Client: A leucine sits in a loop at the binding site of my target, the UPF0102 protein Csac_2148 from Caldicellulosiruptor saccharolyticus, and my 94-residue minibinder is modelled against it.

The target sequence is: MNKRELGNSGEEKAVEFLKKMGYEILHRNFRCKLGEVDIIAKEGNTIVFVEVKTRRSLKFGYPSEAITMTKQRHLKRVAEYFVQRQKAKNCMYRFDVVEVYMNVKNEVLDINLIKNAF

The starting binder is: MKEELEKALERYERAQKKLLSAYHNFIKMANVVTEDYGFPAKDLFNPKALKELVKIYPNEDFKELLRLKKKFISKLKLSQKAERRYERVKEKAA

Predicted complex (target, then binder):
């Protein structure tokens, strides 16, 4: 499985996981001129922008290892763009990270949800 | 040689499983703390910041978070050691 196929498979697993956790999925692979977001979801009255990280190992420690400041800024801009176009004004929003760990057989070893990641 | 390689791989895979479990427990506790205290998760992953938070807010939630982090880091070191052993054995078998 190539890198793109691994990422797509991890995203599918993340969607199923989020649904089980009570999230409502609004969009997948949302794109606008300001950037892209893997998943836009809703938990209660909060719009949740989710970044999915698919990995085969936990070599370098930290779960938030690398949503860079640049990526964070891009995600925040996309979030503001999206929220302003919603019917409900001043929607609450946050950013979550889902980490999907797979072995070489593409079996899911673990899924972690990091709420309010940044 | 082949048996040694298989044992090294099994040891590495076991260390990885324990690492993922310890990491999962740390993340679950981090989510509790971010929800209850309003910190973004990234602030709890910084080692210096977490130690300072425990000093400022010496409560059981932050102490448990620090404990789980130390366990996670311990398992990470063990996993890295097992990986290096596996790679050395694999190279000798090549």
């Amino acid at each position: 499985m190539n890198k793109r196929e691994l990422g797509n498979s991890g995203e599918e697993k993340a969607v199923e996981f989020l649904k089980k956790m009570g999230y409502e999925i609004l969009h997948r692979n949302f794109r606008c001129k300001l950037g892209e977001v893997d998943i836009i979801a809703k938990e209660g009255n909060t719009i949740v922008f989710v970044e999915v990280k698919t990995r085969r190992s936990l070599k370098f420690g930290y779960p938030s290892e690398a949503i860079t400041m640049t990526k964070q800024r891009h995600l925040k801009r996309v979030a503001e763009y999206f929220v302003q176009r919603q019917k409900a004004k001043n929607c609450m929003y946050r950013f979550d990270v889902v980490e999907v760990y797979m072995n070489v057989k593409n079996e899911v070893l673990d899924i972690n949800l990091i709420k309010n990641a940044f | 040689m082949k048996e040694e390689l298989e044992k090294a791989l099994e040891r590495y895979e076991r260390a990885q499983k324990k690492l993922l479990s310890a990491y999962h427990n740390f993340i679950k506790m981090a989510n509790v703390v971010t929800e209850d205290y309003g910190f973004p998760a990234k602030d709890l992953f910084n080692p210096k910041a977490l130690k300072e938070l425990v000093k400022i807010y010496p409560n059981e939630d932050f102490k448990e978070l620090l404990r789980l982090k130390k366990k996670f880091i311990s398992k990470l070191k063990l996993s890295q050691k097992a990986e290096r052993r596996y790679e050395r054995v694999k190279e000798k078998a090549a």

Consultant: That is the target's Leu58. The binder's first helix runs past it and across the target's strands, helix 2 meets the target's C-terminal tail, and helix 4 lies against target Lys59 and Tyr62. All structures and effects on binding here are computed predictions, not measurements. Each step is compared with the incumbent, the best design so far.

Client: What does P47S, in helix 3, do?

Consultant: It is predicted to be neutral. Neither proline nor serine keeps a steady contact with the target. Binder Leu76 picks up target Leu58 elsewhere, but the starting design remains the incumbent.

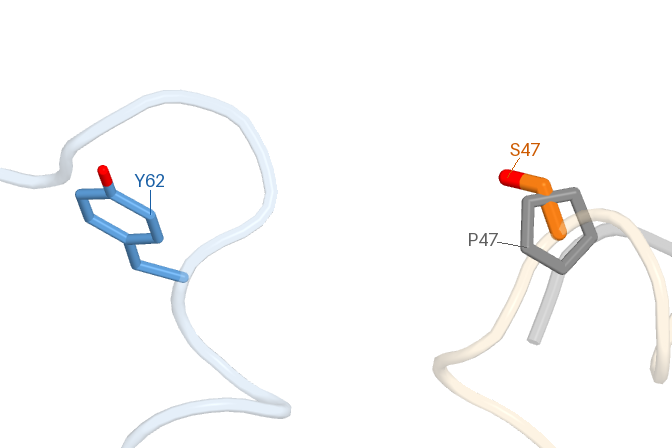
P47S near target Tyr62, with the old side chain in gray, the new one in orange and the target in blue. Here and below, any dashes link polar atoms that lie close in one sampled model; the text counts only contacts that most of the models share.

Client: And L66A, in helix 4?

Consultant: Predicted binding is unchanged. This position has no lasting contact with the target as either leucine or alanine, so the interface probably has little to lose. The change is not kept.

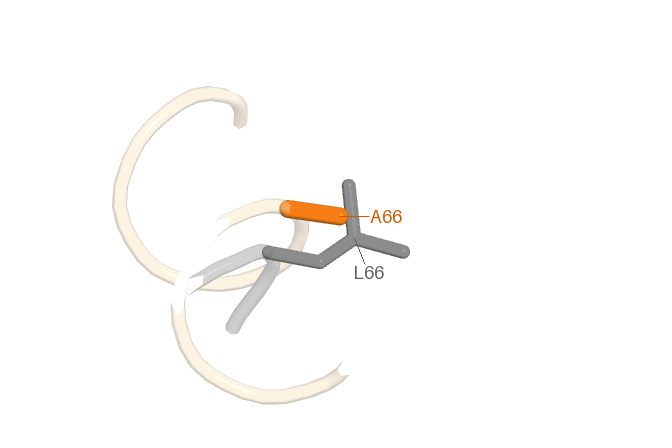
L66A, with no target residue close enough to be drawn.

Client: What about the same substitution in helix 1, L19A?

Consultant: That is predicted to strengthen binding. Binder Leu19 rests on target Leu58, whereas alanine only grazes it. Around it, binder Leu76 now packs against target Leu58, binder Gln80 hydrogen-bonds to that leucine's backbone, and binder Tyr23 reaches target Tyr62, although binder Phe45 leaves target Pro63. The smaller side chain may let this target loop settle closer to helix 4. This design becomes the incumbent.

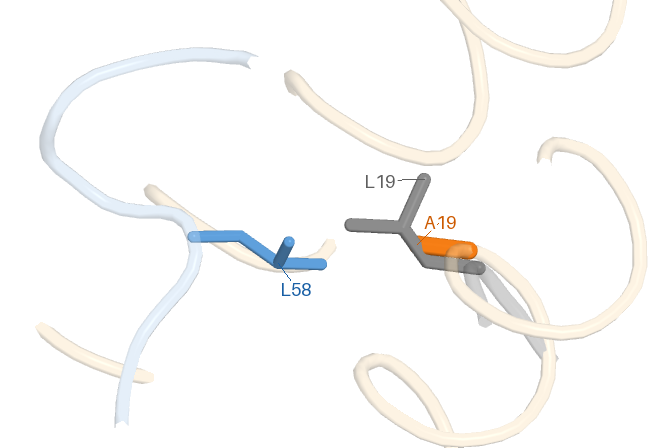
L19A beside target Leu58.

Client: How does Y23R+H24K+A41N fare?

Consultant: It brings a predicted gain, and all three changes carry forward. In helix 1, binder Tyr23 lies against target Tyr62, Pro63, Glu99 and Asn112, with a hydrogen bond to that glutamate. Arginine instead forms salt bridges with target Glu65 and Glu99. Binder His24 hydrogen-bonds to target Asp110 and Asn112; lysine keeps the bond to the asparagine, forms a salt bridge with the aspartate and reaches the backbone of target Ile111.

In helix 2, Asn41 retains alanine's backbone pairing with target Asn116, trades packing on target Ala117 for Ile114, and bonds to the backbone of target Lys115. Binder Glu35 also pairs with that lysine, while binder Phe45 and Glu83 lose contacts. Positive side chains plausibly suit this acidic patch, but no single change can be given the credit.

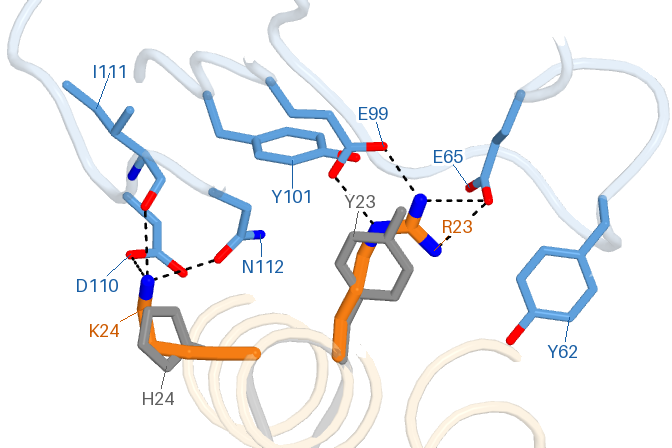
Y23R+H24K among target Tyr62, Glu65, Glu99, Tyr101, Asp110, Ile111 and Asn112.

Client: What happens with Y12K, earlier in helix 1?

Consultant: Predicted binding is greatly reduced, so the incumbent stays. Binder Tyr12 only brushes target Arg56 and Ser57, and lysine holds no steady contact. So little is lost that the contacts don't explain the result. A positive charge near the target's arginine may be unfavorable, or the ring may support the binder's own fold.

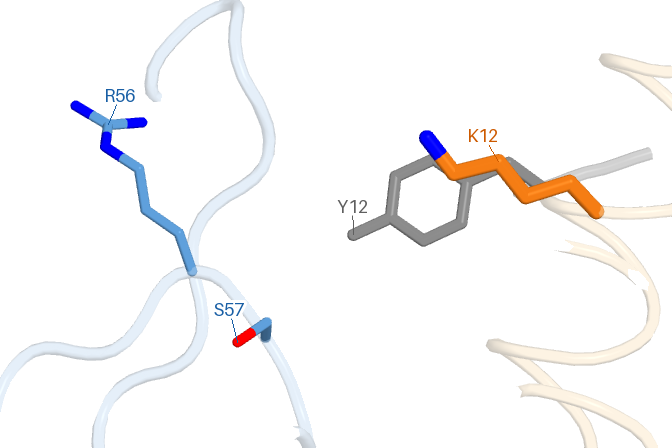
Y12K near target Arg56 and Ser57.

Client: And N31W, toward the other end of that helix?

Consultant: It is expected to hurt badly and is dropped. Binder Asn31 hydrogen-bonds to the backbone of target Leu113 and Lys115. Tryptophan still leans on that lysine but makes neither bond, and binder Lys24 loses its bonds to target Ile111 and Asn112. A small amide can both donate and accept hydrogen bonds along an exposed backbone, while a bulky ring probably pushes the neighboring contacts apart.

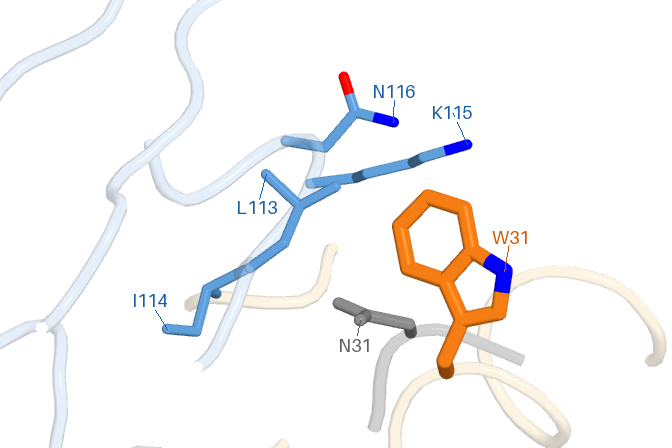
N31W against target Leu113, Ile114, Lys115 and Asn116.

Client: What comes of Y12L+I27K+K42I?

Consultant: A large predicted loss, and the incumbent stands. Beforehand, binder Tyr12 skims target Arg56 and Ser57, binder Ile27 sits on target Asn112 and Ile114, and binder Lys42 pairs its backbone with target Ala117 while lying against target Phe118. The variant cannot be placed reliably on the target, so its contacts are unknown. Burying a charge at binder position 27 could be costly, but this step doesn't separate the three changes.

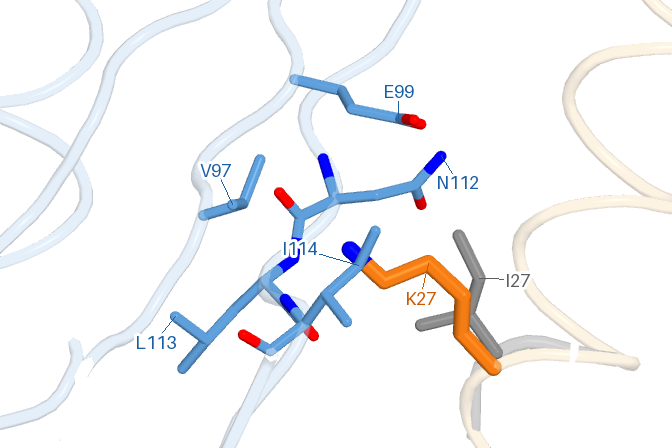
I27K, with the variant laid onto the earlier design's pose, near target Val97, Glu99, Asn112, Leu113 and Ile114.

Client: How about A19E+L20M+P40S?

Consultant: Together they are predicted to weaken binding, and none is kept. Glutamate loses the light touch of binder Ala19 on target Leu58. Binder Leu20 nestles against target Leu58, Tyr101, Leu109 and Asp110, while methionine keeps only the last two. Serine at binder position 40 meets target Phe118 as proline does. Binder Leu76 also leaves target Leu58, so looser packing around that leucine is a plausible cause, though the blame can't be assigned to one change.

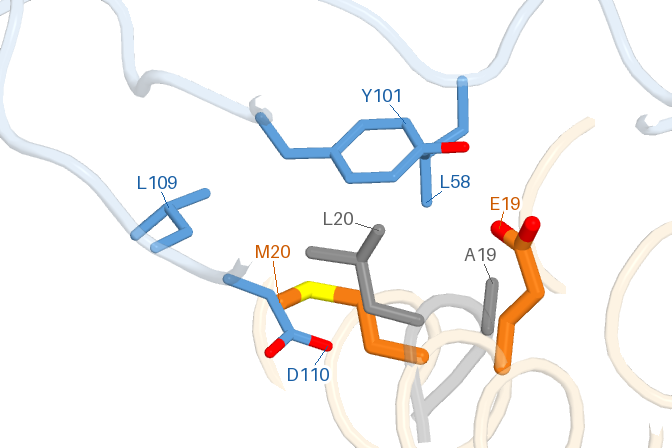
A19E+L20M beside target Leu58, Tyr101, Leu109 and Asp110.

Client: And P40D alone, in the loop before helix 2?

Consultant: This one is predicted to be neutral. Aspartate lies against target Phe118 just as proline does, which suggests that this contact doesn't require a particular side chain. The incumbent keeps its proline.

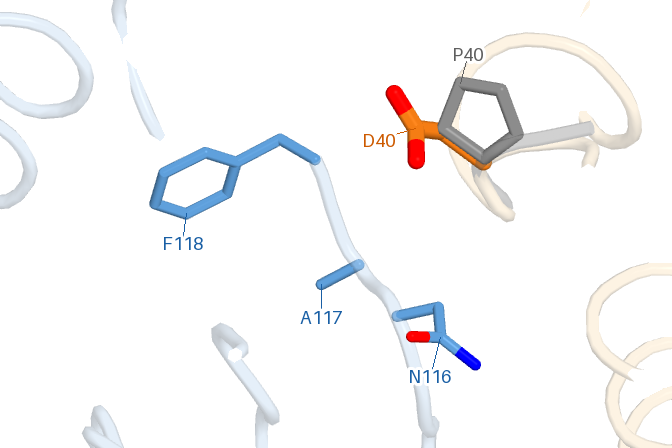
P40D alongside target Asn116, Ala117 and Phe118.

Client: What does I27V do, back in helix 1?

Consultant: It leaves predicted binding about the same. Valine is a carbon shorter but still branched and nonpolar, and it covers the same target residues, Asn112 and Ile114. New contacts elsewhere with target Glu65 bring no clear advantage, so isoleucine stays.

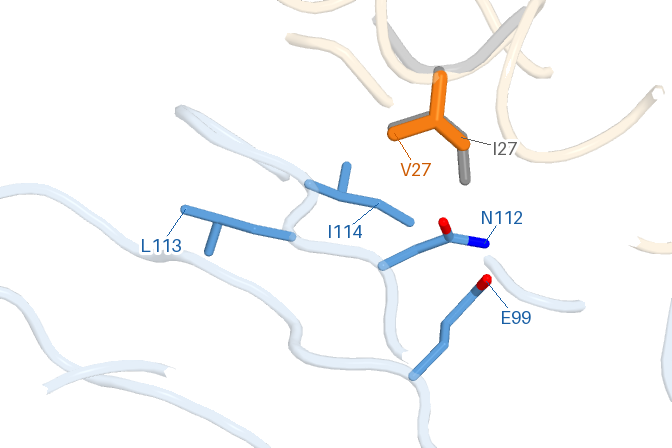
I27V near target Glu99, Asn112, Leu113 and Ile114.

Client: What about S79F, in helix 4?

Consultant: It is expected neither to help nor to hurt. Binder Ser79 hardly reaches target Leu58, and phenylalanine packs against it. Meanwhile, the salt bridge between binder Glu35 and target Lys115 disappears. The gains and losses may cancel, and the incumbent is unchanged.

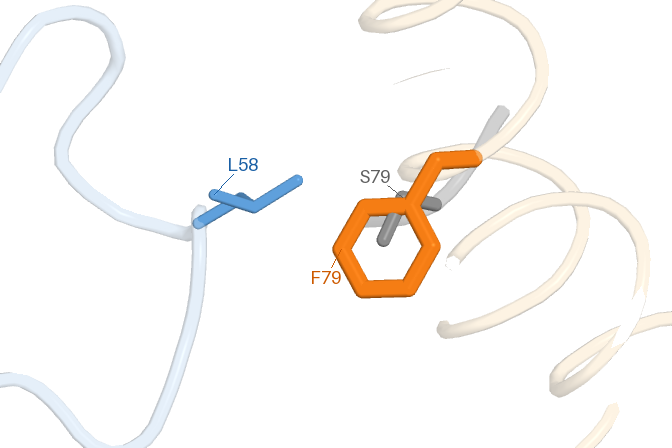
S79F beside target Leu58.

Client: And L20Q, in helix 1?

Consultant: That is predicted to be strongly deleterious, so leucine stays. Glutamine hydrogen-bonds to target Asp110 but gives up leucine's packing, including that on target Leu58, Tyr101 and Leu109. Those side chains form a largely hydrophobic patch, and a polar bond at its edge apparently can't make up for leaving it poorly covered.

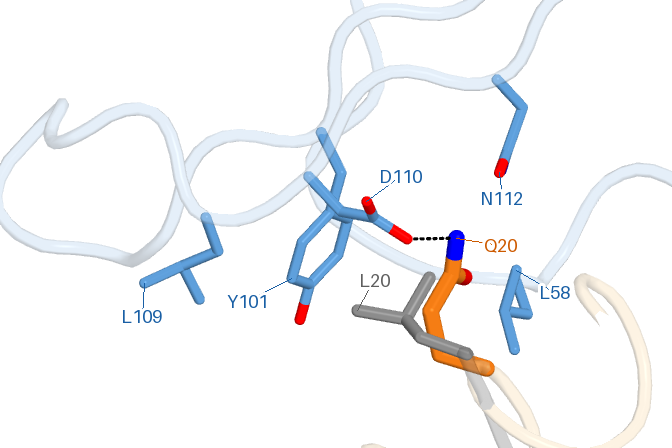
L20Q among target Leu58, Tyr101, Leu109, Asp110 and Asn112.

Client: How does F72Q, in helix 4, compare with the incumbent?

Consultant: Predicted binding is improved, making this the new incumbent. Going into this step, binder Phe72 has only a glancing contact with target Leu58, whereas glutamine lies against target Tyr62. That tyrosine also gains a hydrogen bond to the backbone of binder Ala19 and packing from binder Arg23, although binder Glu35 loses its salt bridge. The slimmer, flexible side chain may give the target's ring room to settle between helices 1 and 4.

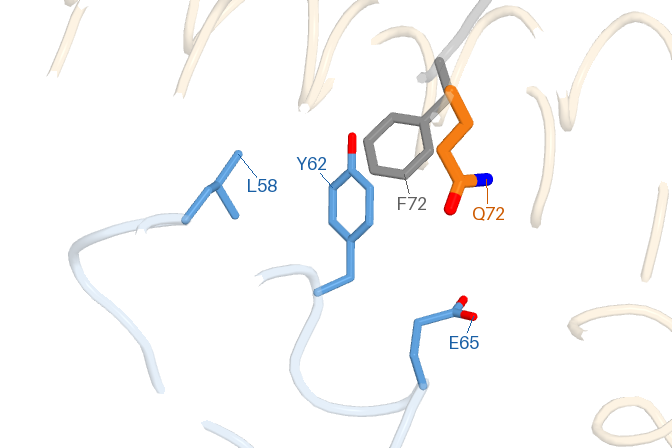
F72Q near target Leu58, Tyr62 and Glu65.

Client: What does S79F do on this background?

Consultant: Again it is predicted to be neutral, and it is left out. Phenylalanine turns serine's faint contact with target Leu58 into packing, but binder Leu20 loses its hold on that same leucine. One contact may simply be replacing another.

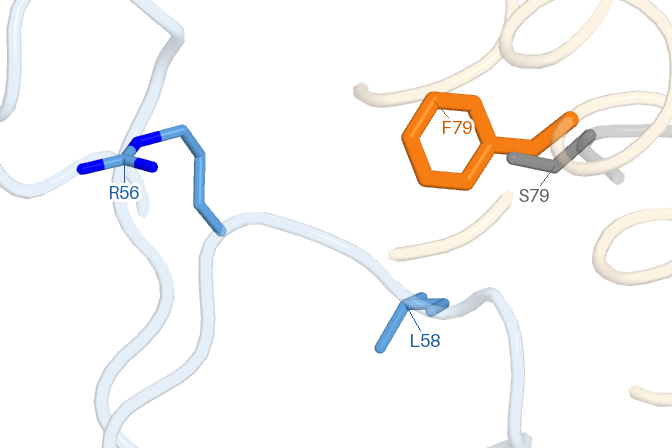
S79F next to target Arg56 and Leu58.

Client: And R23I, in helix 1?

Consultant: It gives a predicted loss, so arginine stays. Isoleucine packs against target Leu58 and Tyr62 but cannot form arginine's salt bridges with target Glu65 and Glu99. The bond between binder Ala19's backbone and target Tyr62 also goes. Since this change comes alone, it suggests that a long, positive side chain suits this spot better than a short hydrophobic one.

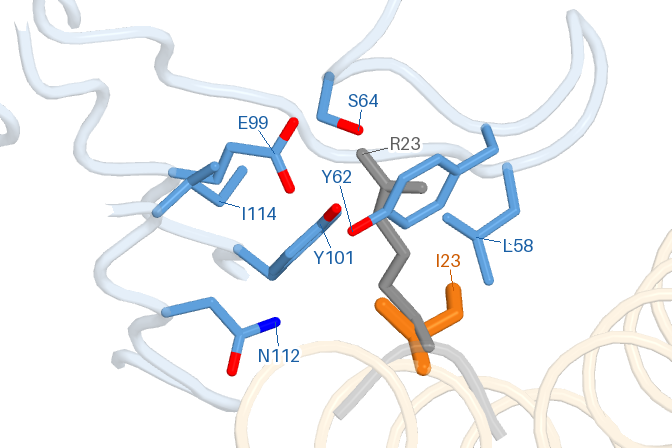
R23I among target Leu58, Tyr62, Ser64, Glu99, Tyr101, Asn112 and Ile114.

Client: How does L20Q fare with F72Q in place?

Consultant: It is still expected to hurt, though less severely than before, and it is not kept. Binder Leu20 covers target Leu58, Tyr101 and Leu109, while glutamine rests only on target Asp110. A predicted loss on both backgrounds supports a preference for a nonpolar side chain here.

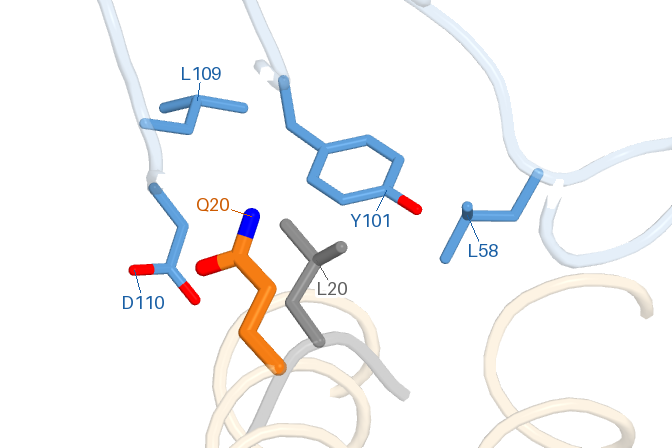
L20Q beside target Leu58, Tyr101, Leu109 and Asp110.

Client: Which design is best overall?

Consultant: The one carrying L19A+Y23R+H24K+A41N+F72Q. Its predicted binding is far better than that of the starting design, and its interface is modelled with confidence.

Its sequence is: MKEELEKALERYERAQKKALSARKNFIKMANVVTEDYGFPNKDLFNPKALKELVKIYPNEDFKELLRLKKKQISKLKLSQKAERRYERVKEKAA

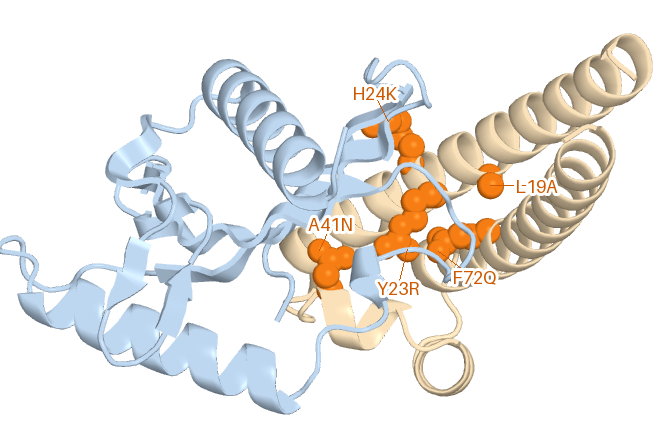
The whole final complex, with the target in pale blue, the binder in pale orange and the side chains that differ from the start as orange spheres.

Client: So what does this target want from a binder?

Consultant: The predictions favor a first helix that matches the target patch by patch. Binder Leu20 covers the hydrophobic group of target Leu58, Tyr101 and Leu109. Binder Arg23 pairs with target Glu65 and Glu99. Isoleucine or valine at binder position 27 lies on target Ile114, and the small amide of binder Asn31 bonds to the target's backbone. Binder Lys24 meets target Asp110, and binder Asn41 and Lys42 pair with the backbone of the target's tail, although none of these three is tested alone.

Around target Leu58 and Tyr62, the predictions favor less bulk, with alanine at binder position 19 and glutamine at 72, while binder Leu76 and Gln80 hold the loop. They argue against glutamine at binder position 20, isoleucine at 23, a large ring at 31, and lysine in place of binder Tyr12, despite that tyrosine's slight contact. The single changes tried at binder positions 40, 47, 66 and 79 make little predicted difference.